# Mutating a minibinder against an SCP domain-containing protein

The target is an SCP domain-containing protein from Petrosaviidae.

Target sequence: MAAFSPSSSSFPTTILCLLLFYPPRSLSNPSPGSGLVSFTGGKGNYPMMAREFLTAHNKVRSTVAERPFQWDRQLARVAKRWSEVRRADCALKHSRGPFGENMFWGSGWTWRAADAVTEWASEKDFYDAATNSCAVGRMCGHFTQIIWNSTVRIGCGRTECYGGGVIITCNYDPPGNYVGEFPLNATA

Starting binder sequence: MRKEVLDDNVTLYYDDNELIVVIKAKDPDDIEVEFDNENDKIYVHAGGHKLELPKQDVISITGSEEDDGYVYLVVRAKPGFSFKIL

Here is the predicted structure of the unmutated complex.
Amino acid sequence: MAAFSPSSSSFPTTILCLLLFYPPRSLSNPSPGSGLVSFTGGKGNYPMMAREFLTAHNKVRSTVAERPFQWDRQLARVAKRWSEVRRADCALKHSRGPFGENMFWGSGWTWRAADAVTEWASEKDFYDAATNSCAVGRMCGHFTQIIWNSTVRIGCGRTECYGGGVIITCNYDPPGNYVGEFPLNATA
Amino acid sequence: MRKEVLDDNVTLYYDDNELIVVIKAKDPDDIEVEFDNENDKIYVHAGGHKLELPKQDVISITGSEEDDGYVYLVVRAKPGFSFKIL
Repeated sequence: MAAFSPSSSSFPTTILCLLLFYPPRSLSNPSPGSGLVSFTGGKGNYPMMAREFLTAHNKVRSTVAERPFQWDRQLARVAKRWSEVRRADCALKHSRGPFGENMFWGSGWTWRAADAVTEWASEKDFYDAATNSCAVGRMCGHFTQIIWNSTVRIGCGRTECYGGGVIITCNYDPPGNYVGEFPLNATA
Repeated sequence: MRKEVLDDNVTLYYDDNELIVVIKAKDPDDIEVEFDNENDKIYVHAGGHKLELPKQDVISITGSEEDDGYVYLVVRAKPGFSFKIL
């Protein structure tokens, strides 16, 4: 027999919880981005974030037949620590450490690991692999680091700034983007 | 994109939804981003120049170091974006 027993108790509680904690149109609750708790509870990290960073990078690398990166927890700690140093001013400054480094800032608190990787990888539209050159007035160095042949390990961090916005930093080891070197093997 | 040369070291490339700041610099810290949340502004400091951006219109900012002594900053913004050179 169909066990569908529509009762007011099964629906009102769920709907009420959603409306009380994050109402879609109510003026009784502040809107997202007004300084209230983000989806990470202010921690910046979220479940499976490291896998999301790694998967997003390796998806890009697979488009150019590069081996997948491996996650490195120490690189991730370094990236997170650096982002935490910048939390108060939210400044995008490179750490100038011994690793390759990609940095990102996004407005609001909803930016995820894959969003930053997508922004960095979009530079491929300006990159000419045959000449190892970037279109005039454009930047390609985030993309070329993602596809860099000799880079093996990555580690990334996400931090929510006190004044709003999200900083995302990824470290790459060995670093890429050496002058005069191509990111891809020319001989295939 | 429009190109505006501010001086020998600083060039801007921009349109109504993107701003690219290029500076001749030995140190990536010579380009800095300052957030003024109280006034809803972002300030980009580059080579002694100061740009004022409406924070509510800025979607994301990225930057990288170039090998030839230039540093780039890329601002992506909502359509209709404009900024001031202070």

All structures and binding outcomes here are computed predictions, not measurements.

## T62→W

What does T62→W do in the binder's seventh strand?

It lowers predicted affinity, so the starting design remains the incumbent, the best so far. The threonine only grazes target L92, M103, F104, W120 and H142. With tryptophan the binder cannot be placed reliably, perhaps because the large ring does not fit.

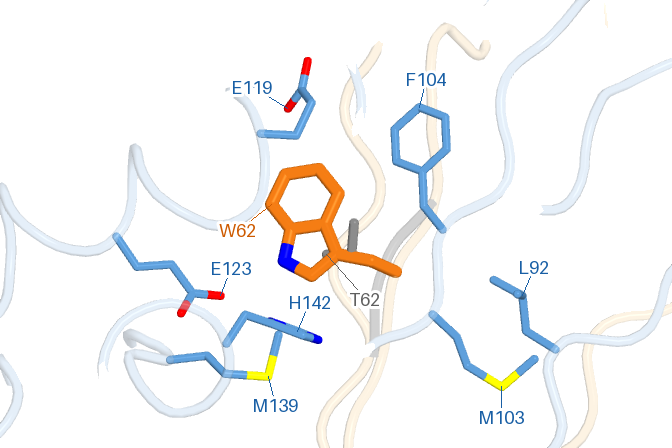
T62→W is laid onto the earlier pose, with the old side chain gray, the new one orange and target residues, including M103, F104 and H142, blue. Throughout, dashed lines are the polar contacts of just the one model drawn; the discussion ignores those that don't recur across predictions.

## I61→L

Does I61→L, one position away, make a difference?

Predicted affinity is much higher, and the mutation is kept. Both residues pack against target W105 and share a backbone hydrogen bond with it, while the contact with target L92 drops out. Elsewhere, binder E66 meets target M139. Leucine's different branching may seat the strand better, but the contacts hardly explain so large a gain.

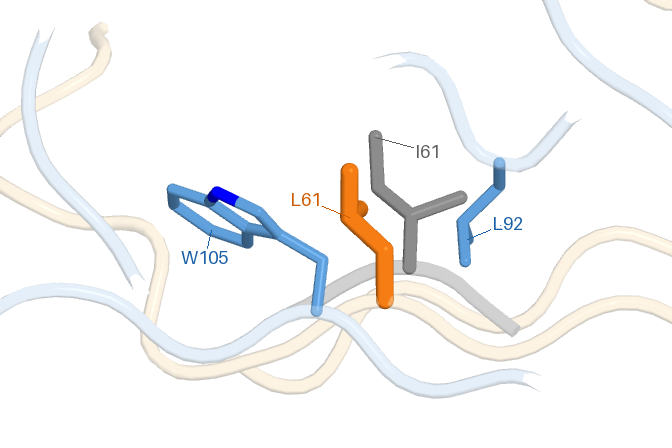
I61→L is shown with target L92 and W105.

## F35→Y

What comes of adding a hydroxyl in strand 4 with F35→Y?

The result is far lower predicted affinity. Phenylalanine lies against target S7, C90 and W105, whereas tyrosine hydrogen-bonds to target S107 with the binder docked differently. The largely nonpolar patch probably accommodates a hydroxyl poorly.

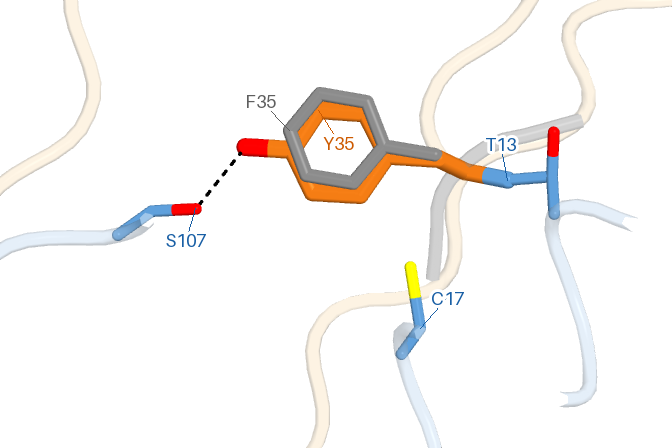
F35→Y is shown with target T13, C17 and S107, the old binder laid onto the new pose.

## E34→Q and N37→D

How does the binder fare with E34→Q in strand 4 and N37→D in the following loop?

Its predicted affinity falls far below the incumbent's. Binder E34 touches target S7, and binder N37 hydrogen-bonds to the backbone of target G163; the variant has no dependable docking position. Aspartate lacks asparagine's hydrogen-bond donor, which may matter, but neither mutation is tested alone.

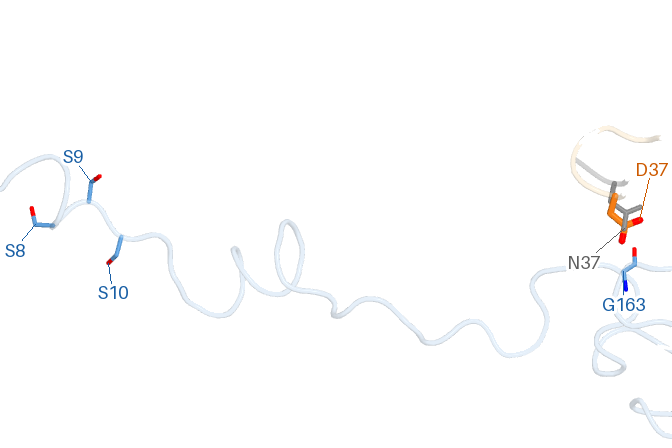
N37→D appears with target S8, S9, S10 and G163.

## D67→R

What happens when D67→R reverses a charge in a binder loop?

Predicted affinity rises, and R67 joins L61 in the incumbent. Aspartate rests against target V179, while arginine hydrogen-bonds to the backbone of target N132, plausibly helped by its length and donor groups. The binder also shifts, bringing its P28 and D29 against target H94 and K93.

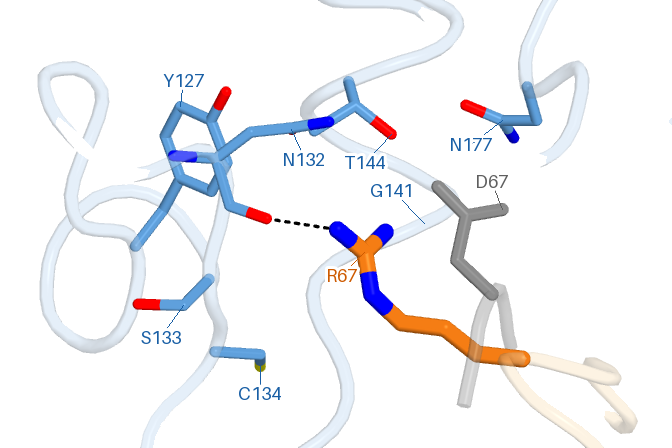
D67→R is shown among target residues including N132, C134 and N177.

## D27→N

What is the effect of neutralizing another loop residue with D27→N?

Predicted affinity is much lower. The aspartate forms a salt bridge with target R96, but asparagine finds no lasting partner, and binder P28 and D29 lose their contacts with target H94 and K93. In this pose, the charge seems to hold the loop in place.

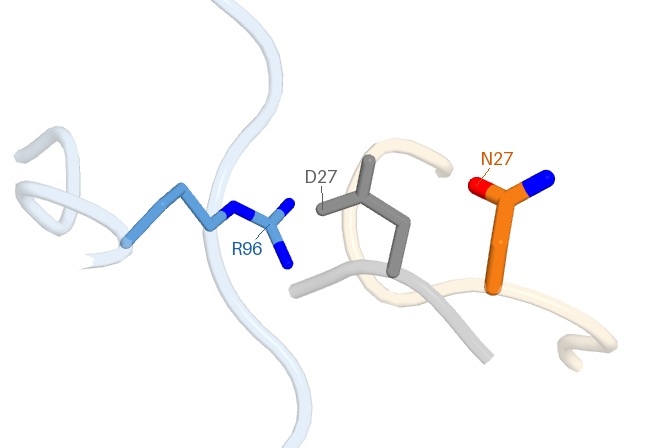
D27→N is shown with target R96.

## Y72→V

How does Y72→V in strand 8 compare with the incumbent?

It has lower predicted affinity. Tyrosine spans target G137, R138 and M139, of which valine reaches only M139. The binder shifts, gaining some packing elsewhere but losing its salt bridge to target R96. Valine is probably too small to cover this target loop.

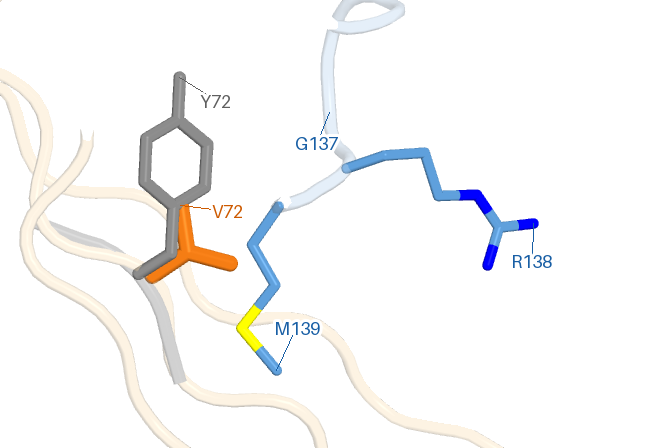
Y72→V appears beside target G137, R138 and M139.

## S60→P

What if S60→P puts a proline in strand 7?

Predicted affinity drops sharply. Proline touches target F104 and W111 just as serine does, so local packing does not explain the drop. Its constrained backbone and missing amide hydrogen may distort the strand. The binder does shift, and its P28 and D29 lose their contacts.

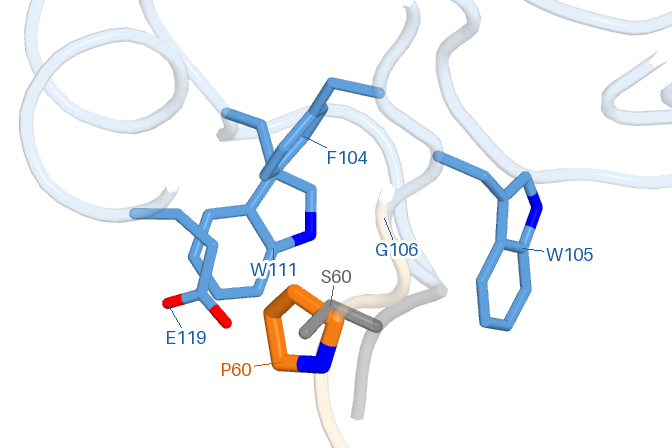
S60→P is shown with target F104, W105, G106, W111 and E119.

## I20→Q and E65→K

What do I20→Q in strand 3 and E65→K in strand 7 do together?

They give much lower predicted affinity. Isoleucine packs against target G137 and R138, and glutamine keeps only R138. Binder E65, despite lying near the like-charged target E123, hydrogen-bonds to target G141 and H142. Lysine instead touches target H94 and bonds to the backbone of S95. Losing the glutamate's bonds may outweigh any relief of repulsion, though this step cannot separate the two mutations.

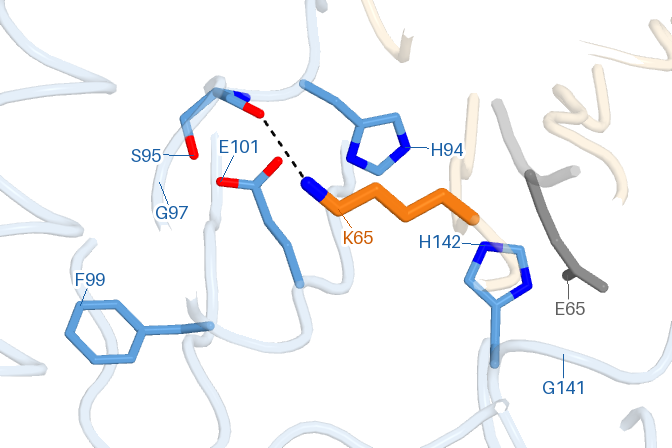
E65→K is shown with target residues including H94, S95, G141 and H142.

## P28→Y

Where does the loop mutation P28→Y leave the design?

Predicted affinity is lower than the incumbent's. Proline sits against target H94, whereas tyrosine only brushes target R96. Neighboring binder residues D27 and D29 lose contacts too, suggesting that proline's rigidity helps shape this loop.

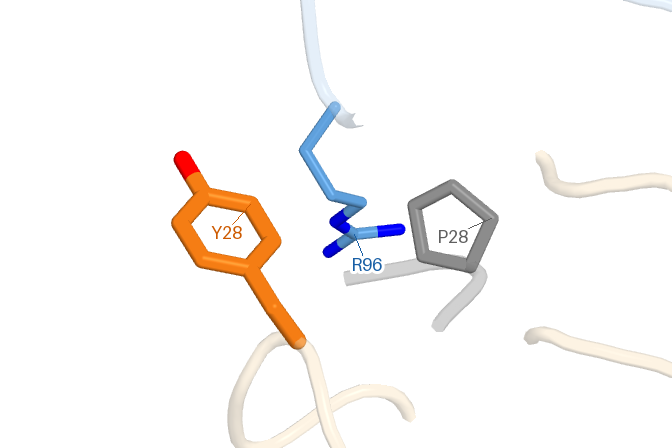
P28→Y is shown with target R96, the old binder laid onto the new pose.

## R76→A

What follows from trimming a side chain in strand 8 with R76→A?

A large fall in predicted affinity follows. Arginine packs against target E119 and forms a salt bridge with it, while alanine makes no persistent contact. The binder moves and its D27 also parts from target R96, so the arginine may help fix the overall orientation.

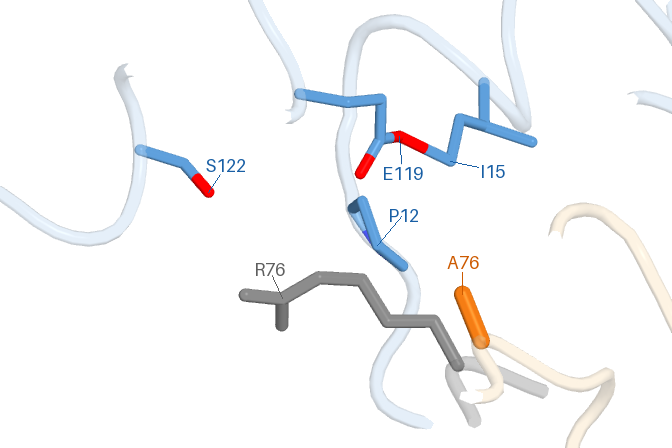
R76→A appears with target P12, I15, E119 and S122.

## V58→L and R67→D

How do the two loop mutations V58→L and R67→D turn out?

Predicted affinity is far lower, and the binder's placement becomes uncertain. In the incumbent, V58 lightly touches target W105 and S107, and binder R67 bonds to the backbone of target N132. Restoring aspartate undoes an earlier gain, but the earlier D67 design still docks with valine at 58. That suggests leucine adds harm of its own, perhaps through crowding.

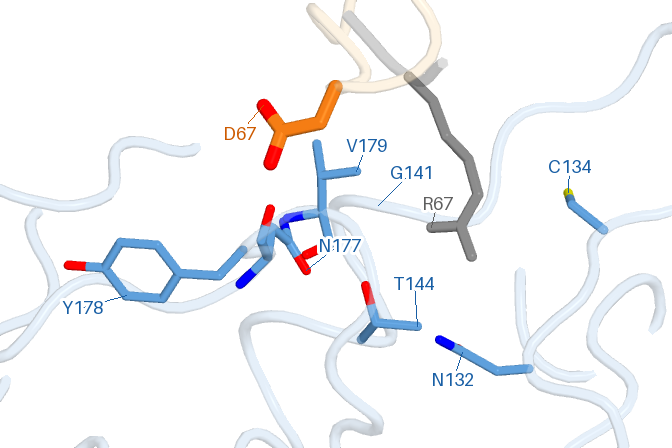
R67→D is laid onto the earlier pose among target residues including N132, N177 and V179.

## G63→L and D68→G

What about G63→L in strand 7, paired with D68→G in the next loop?

Predicted affinity is higher, and both mutations enter the incumbent. Leucine keeps glycine's backbone pairing with target M103, adds packing against target L92, K93, H94 and M103, and bonds through its backbone to target H142. Binder position 68 only skims target V179 before and after.

The binder shifts, so that its E32 forms a salt bridge with target R86 while its D27, P28 and D29 give up contacts. Leucine filling empty space is a plausible source of the gain, but flexibility from G68 could contribute.

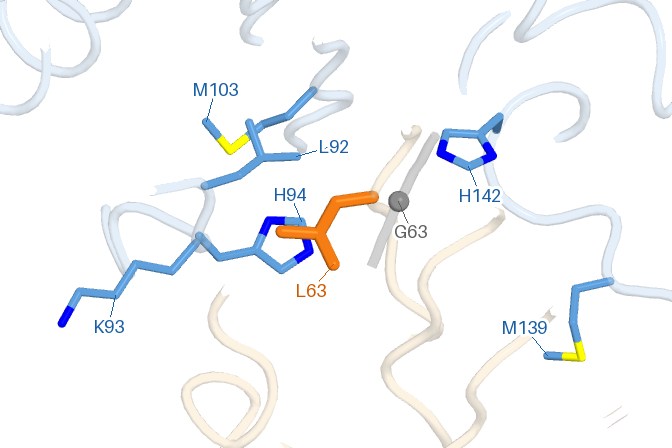
G63→L is shown with target L92, K93, H94, M103, M139 and H142.

## I20→Q

What does I20→Q in strand 3 do on its own?

It reduces predicted affinity. Packing against target R138 gives way to a hydrogen bond with it. Binder K3 and Y13 gain bonds to the target backbone, but the salt bridges from binder E18 to target R138 and binder E32 to target R86 disappear. Nonpolar support for R138 seems preferable, and its loss may also have contributed to the earlier result with E65→K.

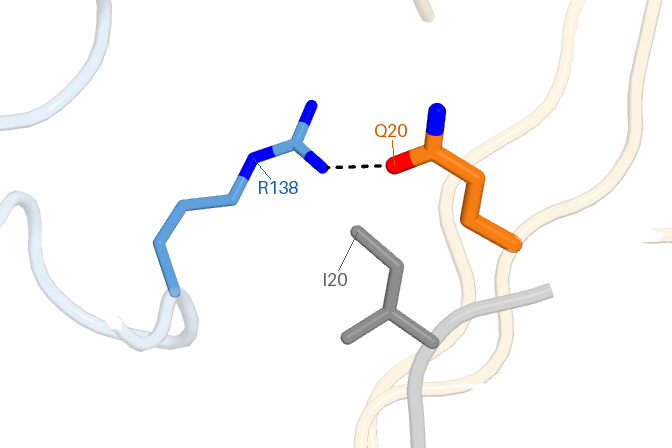
I20→Q is shown with target R138, the old binder laid onto the new pose.

## L61→I and S64→D

How does the design respond to L61→I and S64→D, both in strand 7?

Its predicted affinity is much lower, so the incumbent stands. Isoleucine keeps leucine's contacts with target L92 and W105. Serine hydrogen-bonds to target N102 and, through its backbone, to H94 and H142. Aspartate instead bonds to target N177 and the H142 backbone, and binder Y72 loses its bond to target E123. The earlier gain from I61→L makes its reversal a likely contributor, while the aspartate's share is unknown.

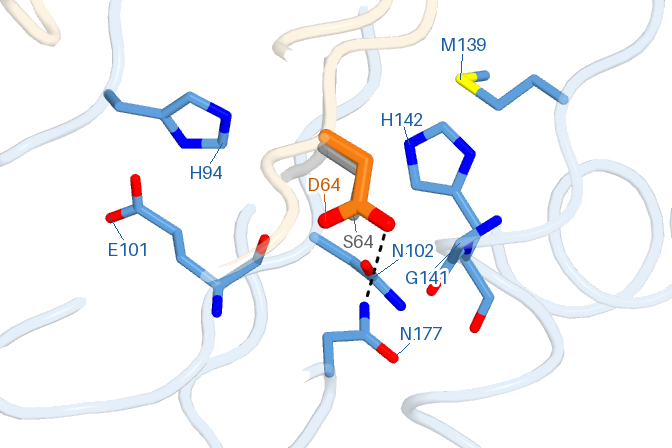
S64→D appears with target residues including H94, N102, H142 and N177.

## The resulting design

The best design carries I61→L, G63→L, D67→R and D68→G, and its predicted affinity is far higher than that of the start. Its interface is modelled with confidence.

Final sequence: MRKEVLDDNVTLYYDDNELIVVIKAKDPDDIEVEFDNENDKIYVHAGGHKLELPKQDVISLTLSEERGGYVYLVVRAKPGFSFKIL

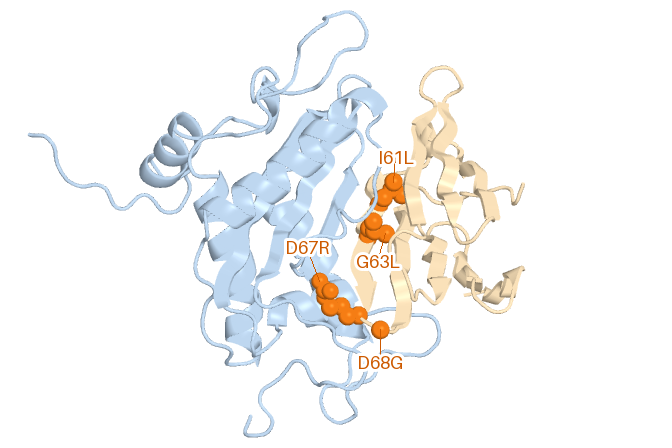
The whole final complex shows the target in pale blue and the binder in pale orange, with side chains that differ from the start as orange spheres.

## What this target wants from a binder

The predictions favor a binder strand that pairs backbone to backbone with the target, as binder I59, L61 and L63 do with target S107, W105 and M103. They prefer leucine to isoleucine at binder position 61, and favor leucine at 63 together with glycine at 68. Small polar residues serve at 60, 62 and 64.

Around that strand, they favor nonpolar packing from binder F35 onto target C90 and W105, and from binder I20 onto target R138, with the ring of binder Y72 covering target M139. Arginine suits binder position 76, opposite target E119, and position 67, which in the final pose engages target F99, N177 and V179. Binder D27 and P28 matter in an earlier pose, but in the final one it is binder E65 that pairs with target R96.

On the binder, the predictions disfavor proline at 60, tryptophan at 62, tyrosine at 35, glutamine at 20, and short side chains at 72 or 76. A new hydrogen bond is no assurance of higher predicted affinity when it displaces existing packing or salt bridges.